The starting design was a helical minibinder of 65 residues, seated against loops of its target, endoribonuclease L-PSP from Alphaproteobacteria.

Target sequence: MISAQRRSIEVEGFDHGLQPIPAASRVGGLVISGGIYGLDSETGKLPDDVATQTELMFQQFERIVAAAGASLGDIVRMTFYLKDPAARDHINRQWLGCFPDAASRPARHTLNYDGLPANMLVQCDFTAMVPE

Starting binder: QLLAELRAMTPEELQDYFYNTDDPFEREFFEDFLADYRAARRSGGFDAPAFFQEFLRELAAALDQ

The predicted pose of the binder on its target:
């Protein structure tokens, strides 16, 4: 059976607090995430430092990709939102680990954004296309 | 007063209030609540309204000190 029904993707240990937002949505092969940030799944809190927030954000990103039935090779685009400009170097380290082949990287935007809530210093989202 | 306003809020509004506060006590109190909320959601029989009632009761007690 082929379904085009939209499906919400959830991951244990990650959420948007009290906001009714899934980690991602999938329709067919298309996966689009919500905001992904460095929530520590063990403590249920956001750590204070940007390096740890960035590392955890990428861990949550990978968990959400896997929960959606996708792989890193399916990522077409990521957008990063920085409240702390120091996050760029931390993001680039994680980014090169995820996408080491320069000929096969997703598209990327990196934006300065003071509107991130609370003590959130970094956030990202992604779009993925899973082949049939 | 503040507690009456908070009681009238939806969960989404409550989070927006605490995420926009400049008061470090309020921010930390809500962050602790979210951690507890996340832990409690993993247990069977989770009752969100009762959990929010207890949060507001604890906040009221903390503000009286």

Every structure and outcome here was predicted by computation, and none came from an assay.

The binder gathered P11, Q15, F30, L34, Y37 and F52 around the target's L18. Its second helix also met target Q19, P20, P117 and A118. Its third helix supplied salt bridges, from D32 to target K45 and from R38 and R41 to target D15.

## Round 1: E12->A and R42->K

Should E12->A and R42->K be made together, the prediction went, recognition of the target would stay about the same. Alanine kept the backbone hydrogen bond to target Q19 but gave up glutamate's packing against Q19 and P20. Binder position 42 only grazed the target either way. The starting design remained the current lead.

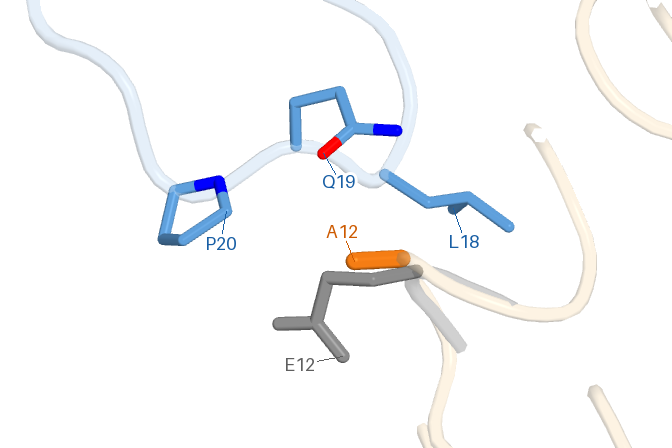
E12->A beside target L18, Q19 and P20, with the old side chain gray, the new one orange and target residues blue. In every panel, a dashed line is a polar contact in that particular model; the text counts only contacts that most of the models share.

## Round 2: Q15->T

With Q15->T, it seemed the binder might well bind far less avidly. Glutamine had hydrogen-bonded to the backbone of target H16 and L18, which the shorter threonine probably could not reach. The variant could not be placed reliably and was dropped.

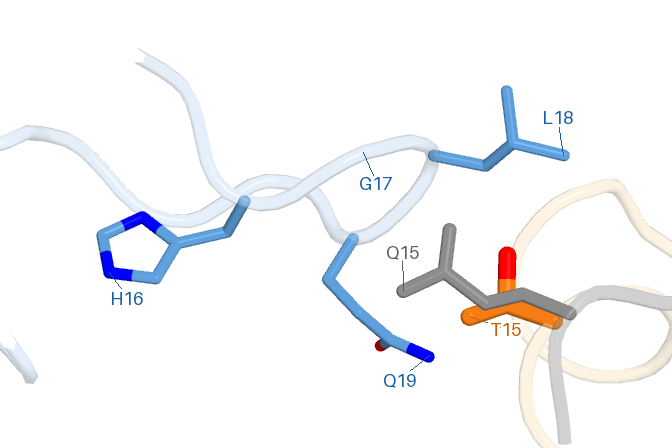
Q15->T with target H16, G17, L18 and Q19.

## Round 3: Y37->R

In this model, Y37->R appeared to leave the binder far worse at binding. Its tyrosine had rested against target L18, and a flexible, charged arginine was presumably a poor cover for that leucine. No dependable arrangement emerged, and the current lead stood.

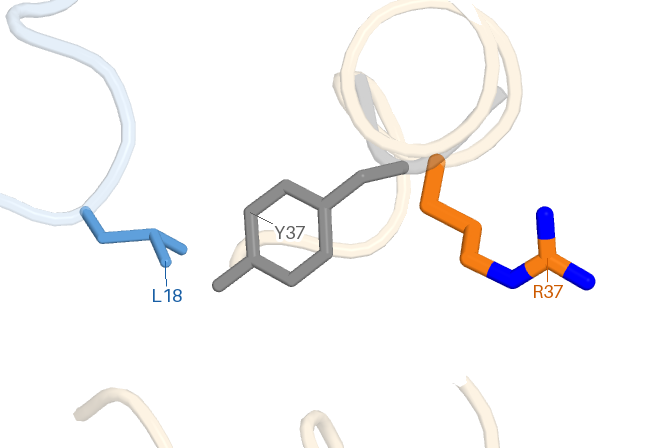
The binder's Y37->R beside target L18.

## Round 4: Q15->Y

The predicted complex bearing Q15->Y was likely far looser than with the current lead. Its geometry was uncertain, but a bulky ring may have been unable to reproduce glutamine's hydrogen bonds to the target backbone. Glutamine stayed.

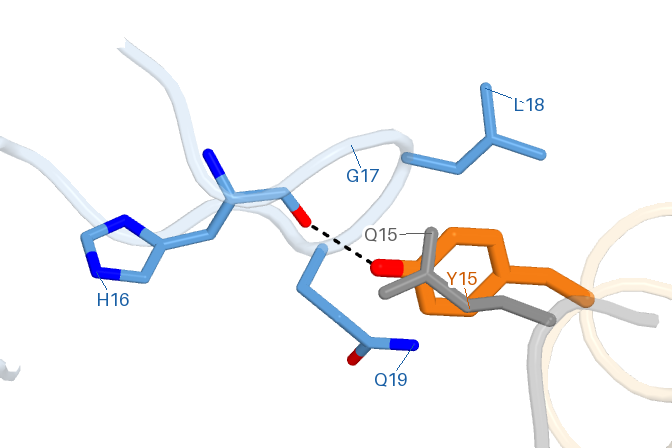
Q15->Y alongside target H16 through Q19.

## Round 5: L34->T

With L34->T introduced, computed affinity fell steeply, and no convincing binding mode remained. Binder L34 had lain against target L18, so a smaller, more polar threonine plausibly left that hydrophobic contact unfilled. The substitution was discarded.

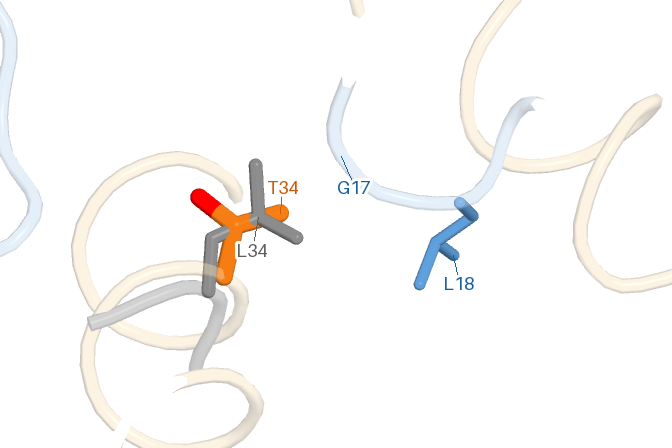
L34->T near target G17 and L18.

## Round 6: F52->I

Should F52->I be made, recognition of the target was predicted to improve. Phenylalanine, on the binder's fourth helix, had pressed against target L18, whereas isoleucine only brushed it. A lighter contact did not itself explain the gain, though a smaller hydrophobic side chain may have eased crowding. This became the current lead.

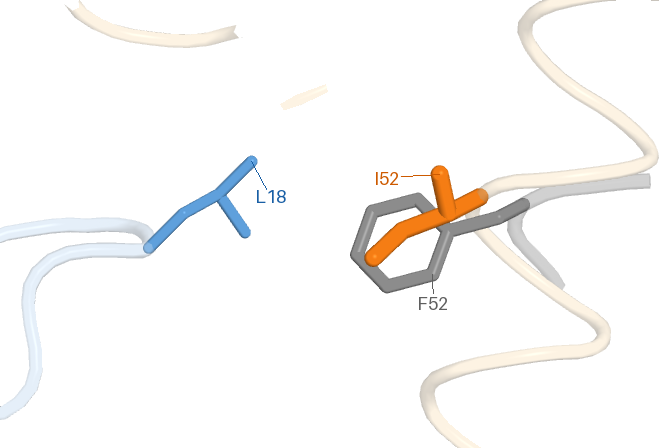
F52->I next to target L18.

## Round 7: E31->W and R42->Q

With E31->W and R42->Q, the model suggested, the binder might well bind less avidly. Position 31 moved from target K45 to L46, while position 42 stayed peripheral. Binder E28 gained a salt bridge to target K45, binder A35 shifted from K45 to target G44, and binder R38 lost its packing against G44. Neither substitution could be blamed alone, and both were dropped.

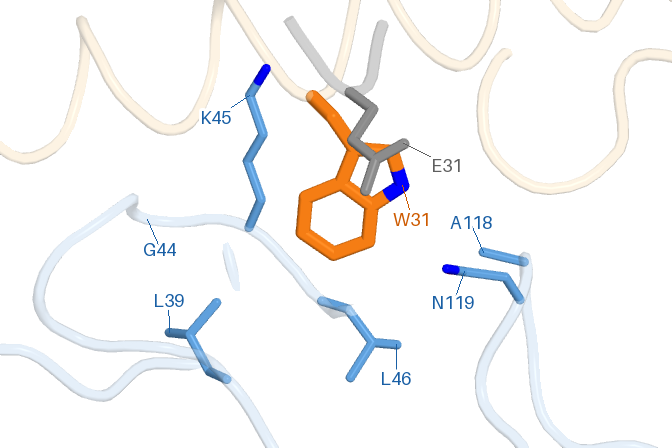
E31->W among target L39, G44, K45, L46, A118 and N119.

## Round 8: N20->F

In this model, N20->F appeared to leave the binder no better or worse at binding. Asparagine had made no lasting contact from the second helix, while phenylalanine reached target P117. Aromatic rings often sit well on proline, but this one brought no clear benefit, and the current lead was unchanged.

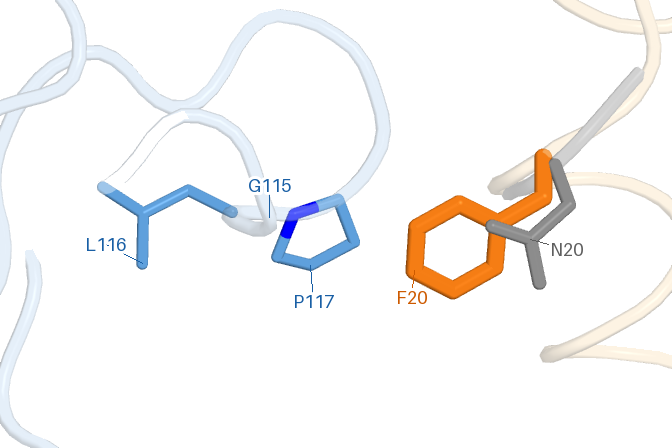
N20->F with target G115, L116 and P117.

## Round 9: Y19->D

The modelled complex bearing Y19->D was likely tighter than with the current lead. Aspartate kept the contact with target P117 and the backbone-to-backbone hydrogen bond with A118, but lost tyrosine's packing against A118. Binder Q15 released target H16 and G17 and met Q19. Binder E31 gained a hydrogen bond to the backbone of target L46, and binder A35 reached target G44. Perhaps removing the ring let the interface settle differently. The substitution joined F52->I in the current lead.

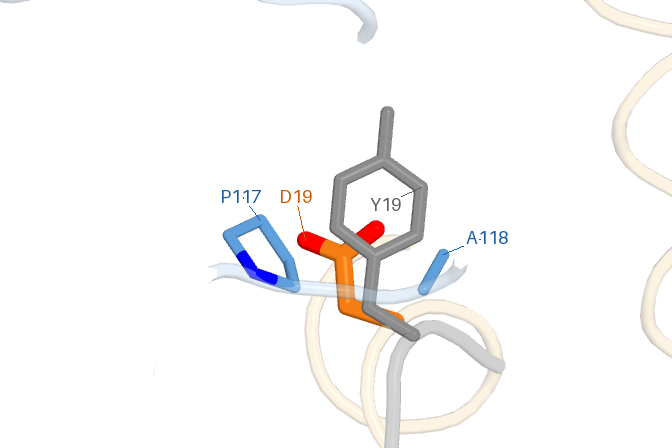
Y19->D beside target P117 and A118.

## Round 10: Q15->Y

With Q15->Y introduced into this newer background, predicted affinity fell sharply. Tyrosine lay along target H16 through Q19 but lost glutamine's hydrogen bond to the L18 backbone, and binder F33 lost touch with that leucine. Broader contact apparently could not replace a well-placed polar bond, so glutamine was retained.

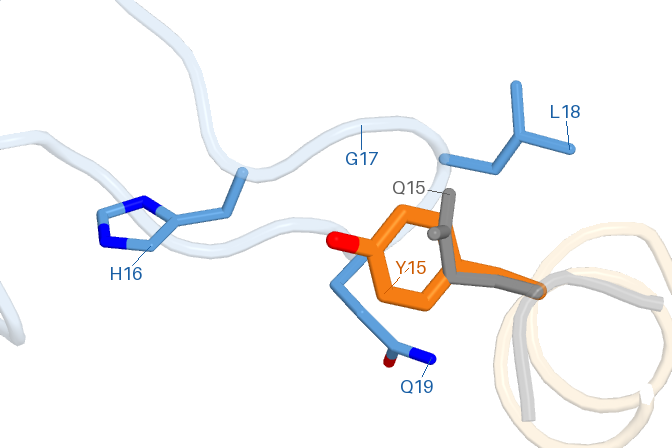
Q15->Y with target H16, G17, L18 and Q19.

## Round 11: E31->Y

Should E31->Y be made, recognition was expected to continue essentially unaltered. Glutamate had touched target K45 and hydrogen-bonded to the L46 backbone. Tyrosine leaned on target A118 instead, while binder F33 came away from target L18. Gains and losses may have balanced, and the current lead stood.

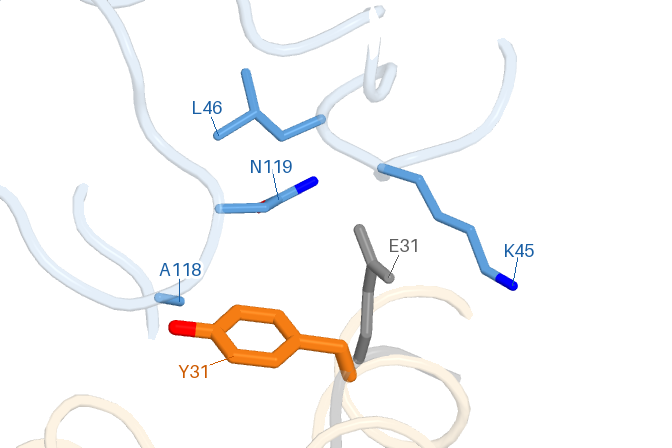
E31->Y among target K45, L46, A118 and N119.

## Round 12: E12->N

With E12->N, the binder might well bind less avidly, according to the prediction. Asparagine kept the backbone hydrogen bond and packing with target Q19 but lost P20. Packing also lapsed between binder Q15 and target L18, and between binder R41 and target D15. A new salt bridge from binder R42 to target E12 seemingly did not compensate, and the substitution was set aside.

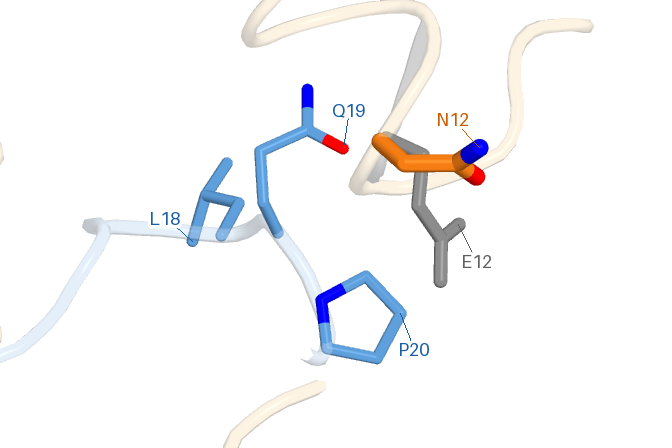
E12->N near target L18, Q19 and P20.

## Round 13: E12->A and N20->F

In this model, E12->A with N20->F appeared to leave the binder better at binding. Alanine kept only the backbone hydrogen bond to target Q19, and phenylalanine added contact with target P117. Binder E31 lost its bond to target L46, and binder A35 left target G44. Each substitution had featured in an earlier neutral round, so the gain may have depended on their pairing or on the intervening Y19->D. Both entered the current lead.

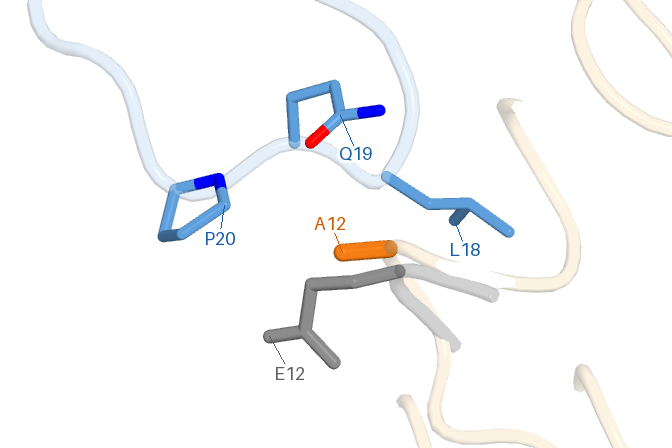
E12->A alongside target L18, Q19 and P20.

## Round 14: R27->L and E31->Q

The computed complex bearing R27->L and E31->Q was likely far looser than with the current lead. Binder R27 had rested on target A118 and binder E31 on target K45, and the variant found no trustworthy placement. Removing both charges may have unsettled the third helix's fit. The pair was dropped.

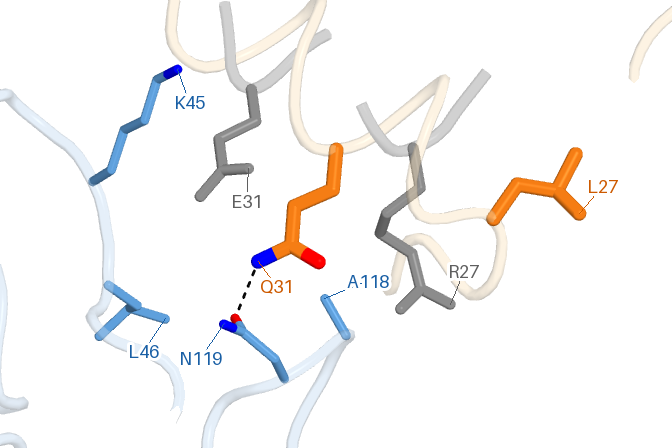
R27->L and E31->Q with target K45, L46, A118 and N119.

## Round 15: E58->N

With E58->N introduced, modelled affinity dropped a long way. Neither side chain at this fourth-helix position made steady contact with the target, yet the binder shifted. The contacts offered no explanation, although asparagine's low helix propensity was one possibility. Glutamate stayed.

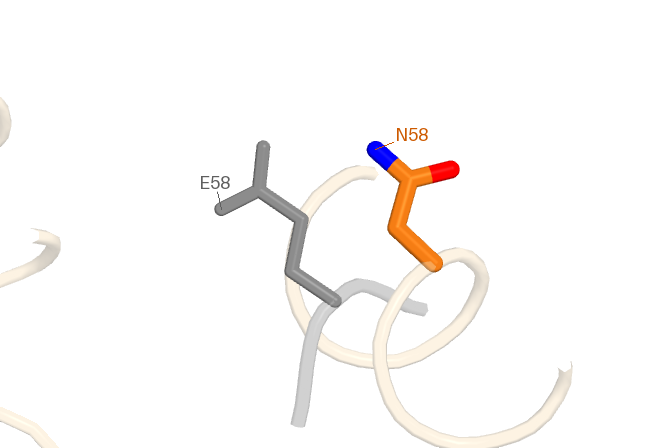
E58->N, with the old binder laid onto the new pose and no target residue close enough to draw.

## Round 16: E31->Q

Should E31->Q be made alone, recognition was predicted to remain much the same. Glutamate's packing against target K45 gave way to glancing contacts with K45 and A118. That tolerance pointed to R27->L, alone or in combination, as the trouble in round 14. The current lead was kept.

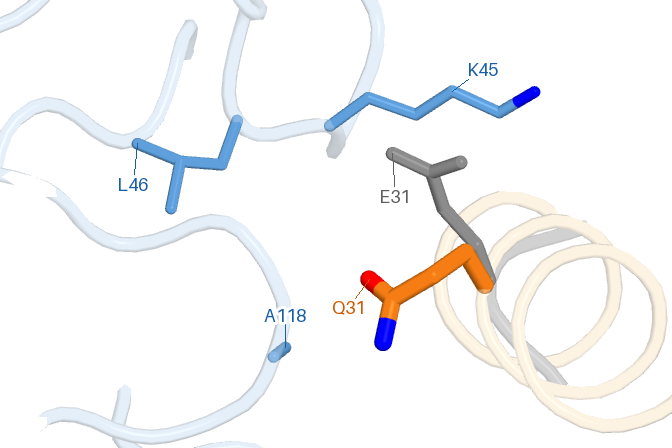
E31->Q beside target K45, L46 and A118.

## The best design and what the target wanted

The best design came from round 13 and carried E12->A, Y19->D, N20->F and F52->I. It was predicted to bind far better than the start, with a confidently modelled interface.

Final binder: QLLAELRAMTPAELQDYFDFTDDPFEREFFEDFLADYRAARRSGGFDAPAFIQEFLRELAAALDQ

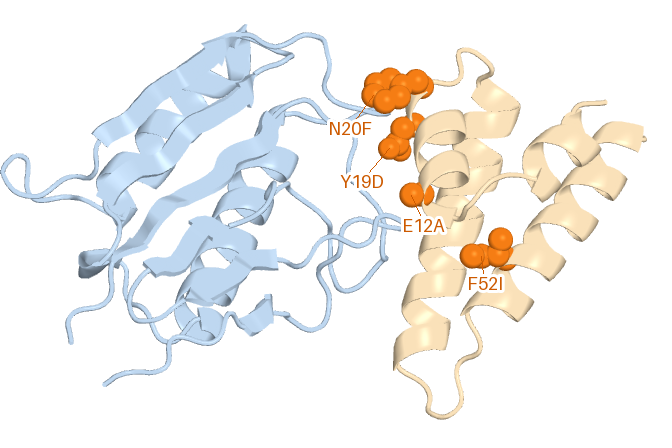
The whole final complex, with the target pale blue, the binder pale orange and side chains that differ from the start as orange spheres.

The predictions favored a hydrophobic cradle for target L18, built from binder P11, F30, F33, L34, Y37 and I52, with glutamine at binder position 15 bonding to that leucine's backbone. They also favored aspartate at binder position 19, near target P117 and A118, and in that background alanine at 12 together with phenylalanine at 20.

Polar contacts completed the interface, although these were never varied. Binder D16 bonded to target Q19, D32 paired with target K45, and R38 and R41 paired with target D15. Binder R38 also hydrogen-bonded to target Y37 and the G44 backbone.

Binder position 31 tolerated glutamine or tyrosine. Elsewhere in the binder, the predictions argued against threonine or tyrosine at 15, threonine at 34, arginine at 37, asparagine at 12 or 58, and probably leucine at 27. Above all, they favored keeping target L18 covered and its backbone hydrogen-bonded.